# Substitutions in a nanobody against a tapeworm peptidylprolyl isomerase

The target was a peptidylprolyl isomerase from the tapeworm order Cyclophyllidea. Its site comprised a hydrophobic pocket (Y46, F57, I66, I68, V75, I76, W79, Y102, F119) and an adjacent loop running from A104 to P113.

Target sequence: MLLTLAVGLVCVAGLNAEKLKEVEVEILGVPCRKFVQKGDYVHVFYVGRLYESKKQFDSNVGGEPIRITVGGGQVIAGWEEGLVGTCEGERRRLRIPSSMGYGARGYGDLIPPDSDLEFDIEVVRIDKRKEEF

Starting nanobody: QVQLVESGGGLVQAGGSLRLSCTASGYTLSSSDVAWYRQAPGKERELVAAITTSGTTNYADSVKGRFTISRDNTKNTVSLQMDSLKPEDTAVYYCNAIKRERGGPVKDEFWGQGTQVTVSS

Predicted starting complex, target first:
Amino acid sequence: MLLTLAVGLVCVAGLNAEKLKEVEVEILGVPCRKFVQKGDYVHVFYVGRLYESKKQFDSNVGGEPIRITVGGGQVIAGWEEGLVGTCEGERRRLRIPSSMGYGARGYGDLIPPDSDLEFDIEVVRIDKRKEEF
Amino acid sequence: QVQLVESGGGLVQAGGSLRLSCTASGYTLSSSDVAWYRQAPGKERELVAAITTSGTTNYADSVKGRFTISRDNTKNTVSLQMDSLKPEDTAVYYCNAIKRERGGPVKDEFWGQGTQVTVSS
């Protein structure tokens, strides 16, 4: 007796995952020796995607890593939160609510208004900032 | 040094029109996403309209059909045409630009000083 399960393909335009409320961090990594702290300079490779569609909007993989100062306000808030505690050599997946990304305005042609974001990041180097106090 | 300067604000009667302009010095706006925000007394600053480098536009629901954002790269300006003005549109209007040298996470943001728009009933 062969049981055949009919797989109904339901095409639902706009099927969405629940909107994110906070940064979710998934560590894709190796053991950690050196951690990102506020004030550090970090060298990062990344792939950025829209969270719901998984459509890629940006990447520097295959080029040079970007260098950013953590806690300096020069990146979206979700990156500032998601980088702290990241190890040198660690890969992370950051799921960033739109309020900690580009919010209601969106950005460019590829990030619509109110877009939750997903980044795969790799911190390839941490230059520790010397505290002055 | 990047400086954004708004102009074109003023007093206008309800139903009237104003055209705001945002001009940059020390930087070329054609490489920036530009937005207009507004802040009324006692309220938080809110997005009004945005225009991308390619000309894609986005508007707050409260202004759709009445306001038009446009870009003139030959004059290094972005303008906000405001028609059918209502007393609720009374606010300080701010120009905002984000320029990007690299990828999506970097945010190099600049604000103008603001221009007052007052709509009388």

All structures and binding effects here were inferred by computation, not observed. Numbering is sequential along each chain, with no antibody scheme. Each design was compared with the parent, the best design up to that point.

## V106F

V106, in the binder's CDR3, hydrogen-bonded through its backbone to target Y102. The V106F change seemed to help predicted binding, and it was carried forward. Phenylalanine kept that bond and packed against target I66, I68, Q74 and V75, probably covering greasy surface beyond valine's reach.

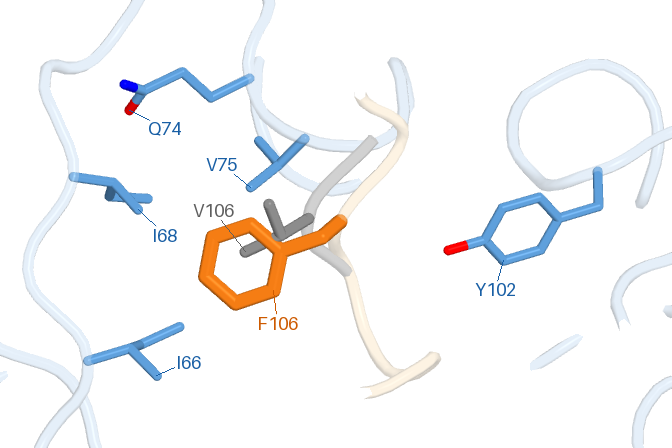
V106F (old side chain gray, new orange) with target I66, I68, Q74, V75 and Y102 (blue). Each close-up shows one of several predicted models, with close polar atoms joined by dashes; the description keeps to bonds found in a majority of the models.

## G104I

The backbone of CDR3 G104 hydrogen-bonded to target D58 and Y102. The thing to know about G104I is that it strengthened the modelled interaction, so it joined the parent. The backbone now bonded to target Y46, while the side chain met F57, Y102, Y107, I111 and F119. Isoleucine likely filled an aromatic hollow that glycine had left empty.

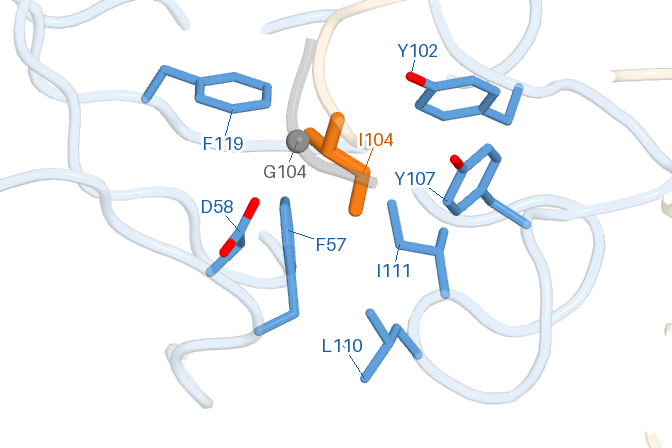
G104I among target F57, Y102, Y107, I111 and F119.

## N96Y

CDR3 N96 hydrogen-bonded to target R105. One would expect the N96Y variant to bind more weakly than the parent, and it was dropped. Tyrosine bonded to and packed against R105, but binder D33 and I98 lost contacts with that arginine, suggesting that the ring displaced it.

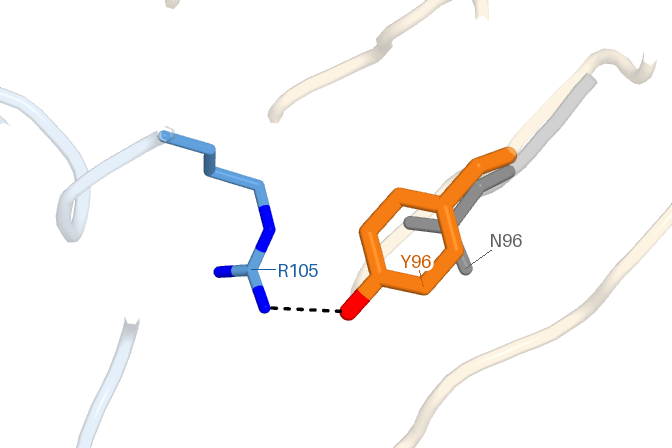
N96Y beside target R105.

## P105V

CDR3 P105 lay against target Y46, I66, V75 and W79, its backbone bonded to I76 and Y102. Following P105V, predicted binding was reduced, and proline stayed. Valine retained Y46, W79 and I76 and reached F119, but lost the rest. Binder I104 also lost its bond to target Y46, so proline's rigid ring may position its neighbour.

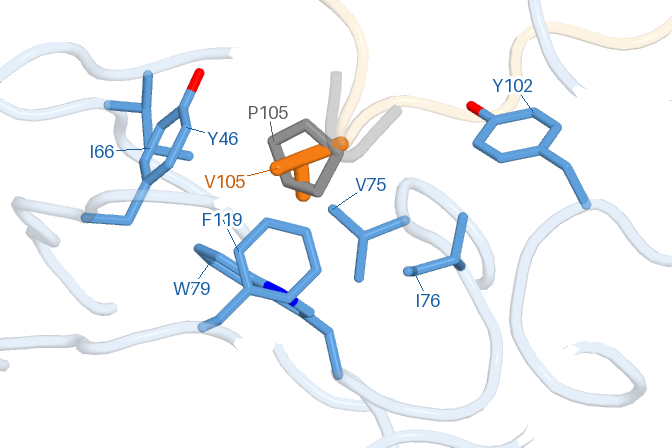
P105V with target Y46, I66, V75, I76, W79 and F119.

## F106S

In the parent, binder F106 covered target I66, Q74 and V75 and bonded to Y102 through its backbone. F106S seemed to hurt predicted binding badly and was discarded. No reliable complex emerged, but a small polar side chain would plausibly leave this hydrophobic patch bare.

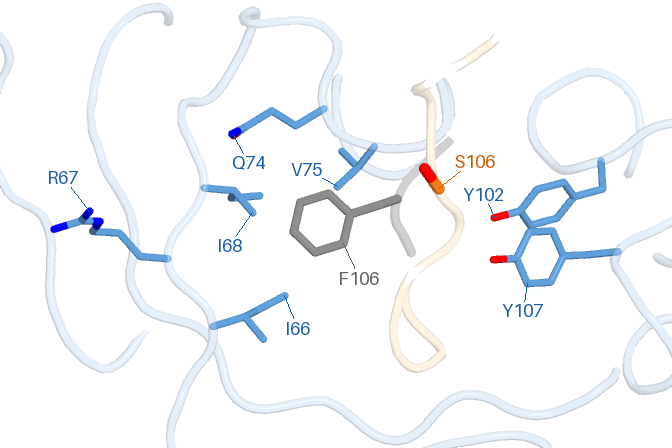
F106S near target I66, I68, Q74 and V75.

## S54D

CDR2 S54 hydrogen-bonded to target D109. S54D weakened the computed interaction and was not kept. Aspartate found no stable partner, and binder T56 lost its own bond to D109. Repulsion between the two carboxylates was the likely cause.

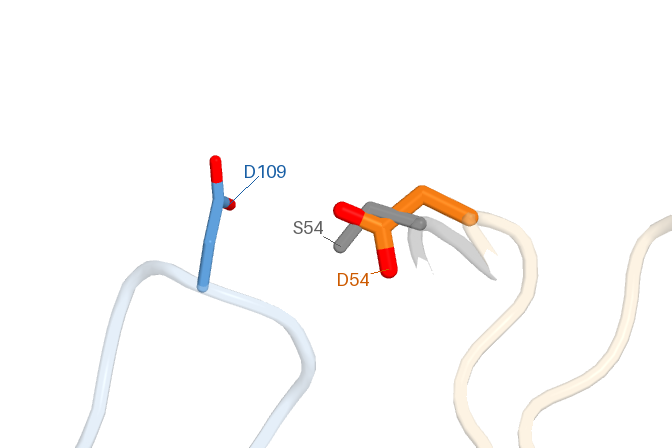
S54D beside target D109.

## N96Y, I98D and P105L

In CDR3, N96 bonded to target R105, I98 packed against R105 and Y107, and P105 occupied the pocket. One would expect this variant to bind more weakly, so the parent stood. Y96 still engaged target R105, D98 only grazed Y107, and L105 reached F119 but lost I66 and V75. N96Y had been unfavorable alone, and the other substitutions' shares could not be separated.

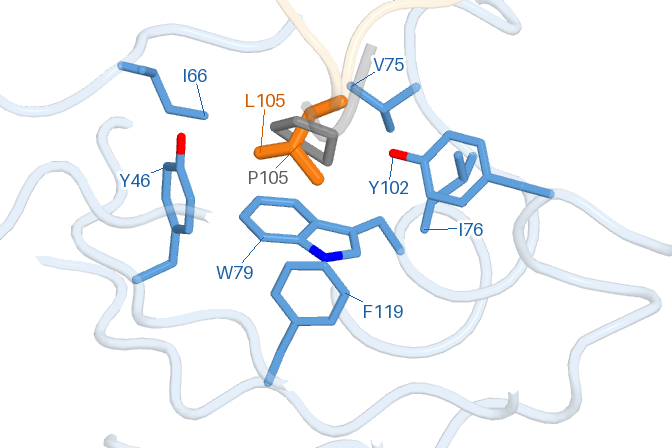
P105L with target Y46, I66, V75, W79 and F119.

## N96R, R100Y and F106L

Binder N96 bonded to target R105, binder R100 bonded to and packed against Y107, and binder F106 covered the patch around V75. Following these substitutions, predicted binding was greatly reduced, and none was retained. The complex could not be modelled with confidence. A positive charge facing target R105 or a smaller side chain at binder 106 might have contributed, but neither was tested alone.

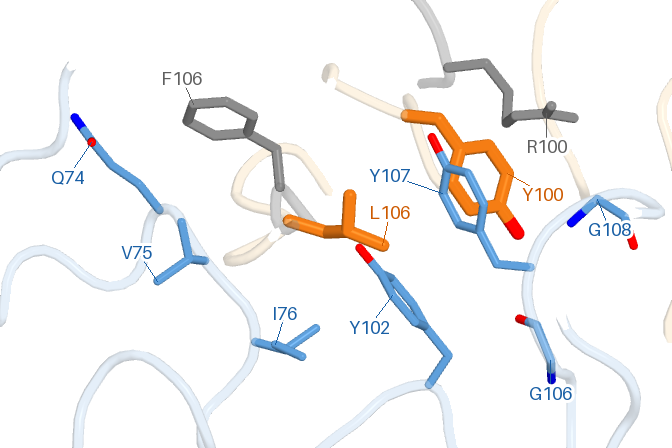
F106L and R100Y overlaid on the parent's pose, with target Q74, V75, Y102 and Y107.

## P105Y

Binder P105 nestled among target Y46, I66, V75 and W79. P105Y seemed to hurt modelled binding severely and was rejected. Tyrosine reached target I68 but lost V75 and the backbone bond to Y102, while binder I104 again lost its bond to Y46. The larger ring probably distorted the loop's seating.

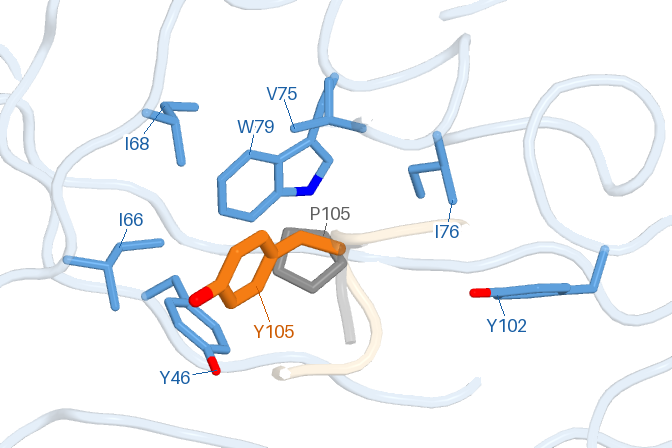
P105Y among target Y46, I66, I68, V75 and W79.

## V34Y, T52S and P105V

CDR1 V34 grazed target R105, CDR2 T52 rested on G108, and CDR3 P105 sat in the pocket. The combination greatly weakened the predicted interaction and was set aside. Y34 remained peripheral, S52 added a bond to target D109, and V105 lost I66. P105V alone had cost less, and the contacts did not explain the extra loss.

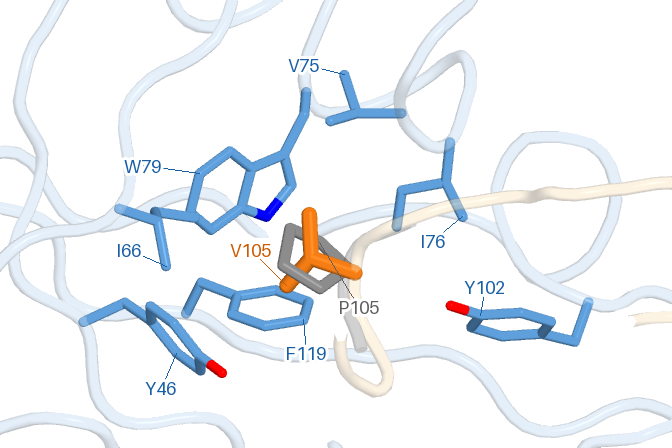
P105V with target Y46, I66, V75, W79 and F119.

## G103L

CDR3 G103 made only glancing contact with target Y102 and Y107. One would expect the G103L variant to bind far more weakly, and glycine stayed. Leucine merely brushed target Y46, D58, N60 and I66. The contacts offered little explanation, though the loop may need a backbone turn that glycine adopts easily.

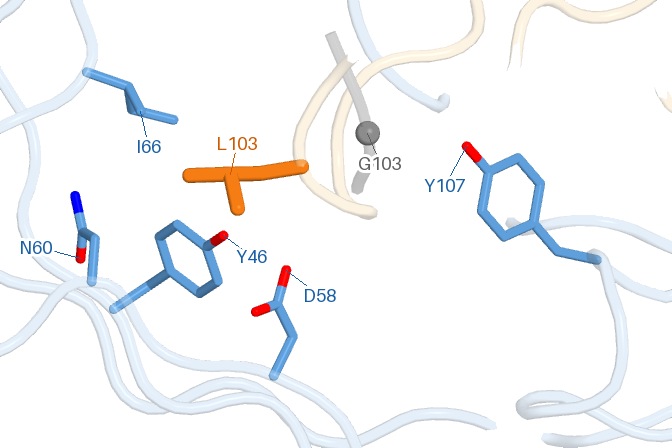
G103L near target Y46, D58, N60 and I66.

## D33S

CDR1 D33 bonded to target R105 through its backbone and to the backbone of G108 through its side chain. Following D33S, computed binding fell sharply, and the parent was unchanged. The variant had no dependable binding pose. Serine, shorter and uncharged, perhaps could not replace the carboxylate's hold on the target loop.

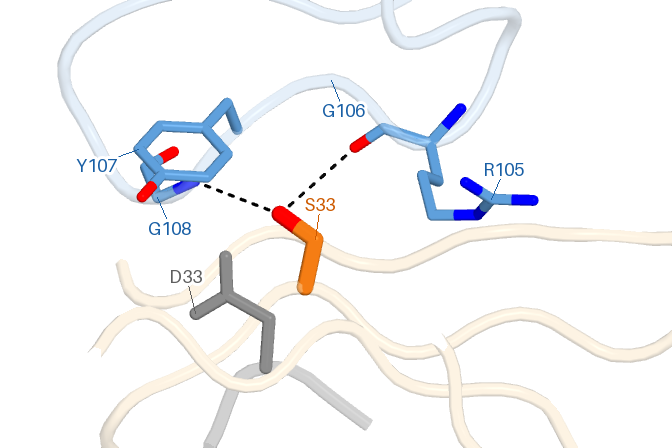
D33S beside target R105, G106, Y107 and G108.

## N96S

Binder N96 had its side chain hydrogen-bonded to target R105. N96S seemed to help predicted binding and was adopted. Serine bonded to R105 through both backbone and side chain, while binder Y37 packed against the arginine and binder E109 formed a salt bridge with it. A smaller polar residue apparently let R105 settle among several partners.

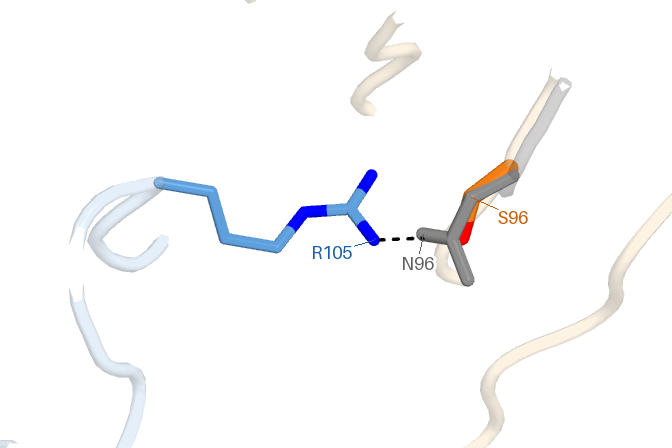
N96S beside target R105.

## S96A

The parent's S96 held target R105 by backbone and side chain. S96A weakened the modelled interaction, so serine remained. Alanine made no lasting contact, and binder D33 also lost its bond to R105. Small size alone appeared insufficient without the hydroxyl.

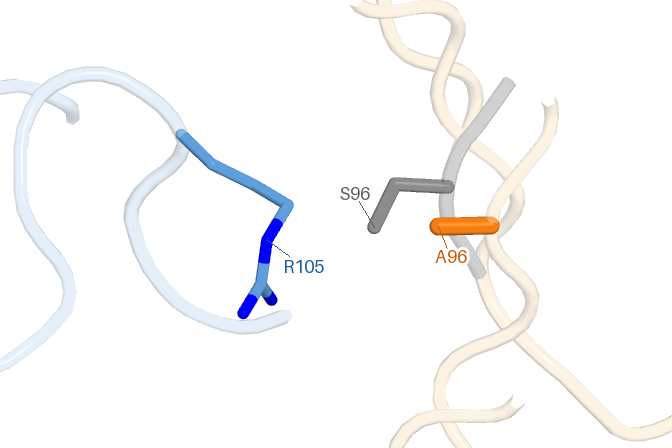
S96A beside target R105.

## N58H, I98L and R100L

CDR2 N58 lay against target P113, CDR3 I98 against R105 and Y107, and CDR3 R100 against Y107. One would expect this variant to bind more tightly, and it became the parent. H58 and L98 kept the same partners, while L100 packed against target Y107 and added a backbone bond to it. Leucines may suit that aromatic face, but no substitution could be credited individually.

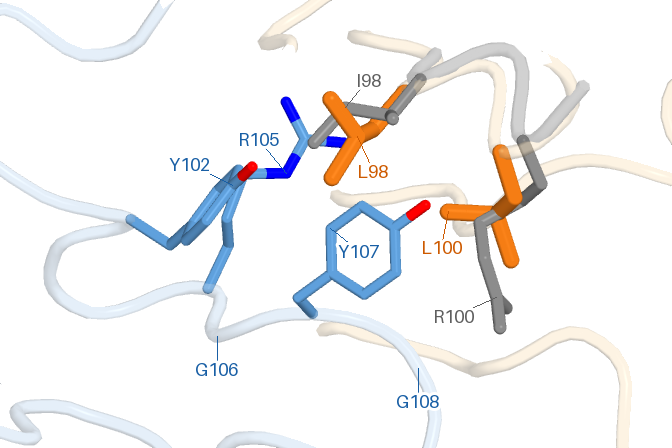
I98L and R100L with target Y102, R105 and Y107.

## D33W, I104Y and F106Q

Binder D33 held target R105 and G108, I104 filled the aromatic hollow, and F106 covered I68, Q74 and V75. Following these substitutions, predicted binding was much reduced, and they were discarded. No trustworthy pose was obtained. Added bulk at binder 33 and 104 and polarity at 106 were all plausible causes.

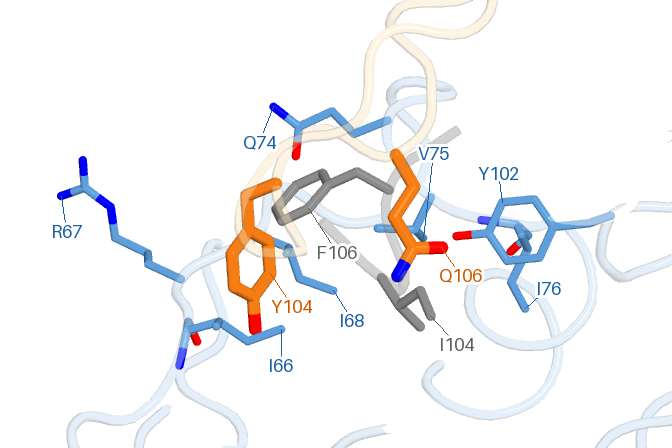
I104Y and F106Q overlaid on the parent's pose, with target I66, I68, Q74, V75 and Y102.

## The best design

The best design carried N58H, N96S, I98L, R100L, G104I and V106F. Its predicted binding was far better than the starting nanobody's, with a confidently modelled interface.

Final sequence: QVQLVESGGGLVQAGGSLRLSCTASGYTLSSSDVAWYRQAPGKERELVAAITTSGTTHYADSVKGRFTISRDNTKNTVSLQMDSLKPEDTAVYYCSALKLERGIPFKDEFWGQGTQVTVSS

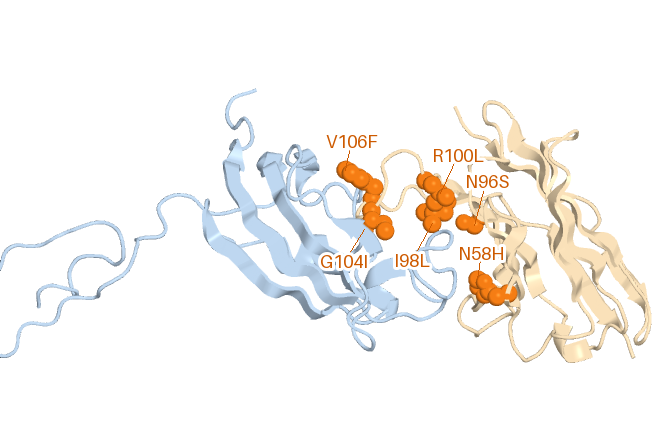
The final complex, with the target pale blue, the binder pale orange and substituted side chains as orange spheres.

## What this target wants

The predictions favored a hydrophobic CDR3 tip: isoleucine at binder 104 among the target's aromatics, proline at 105 against W79, and phenylalanine at 106 over I68 and V75. Glycine was preferred just before it, at 103, and the backbones of binder 105 and 107 paired with target I76 and Q74.

Along the target's loop, they favored a small hydrogen-bonding residue at binder 96 facing R105, with binder E109 supplying the opposite charge. Aspartate at binder 33 held the backbone of target G108, and hydroxyls at 52, 54 and 56 met target D109. Leucines at 98 and 100 and histidine at 58 were supported only as a group.

The predictions disfavored replacing binder P105, leucine at 103, serine at 33 or 106, a bulky or nonpolar residue at 96, and a negative charge at 54 facing target D109.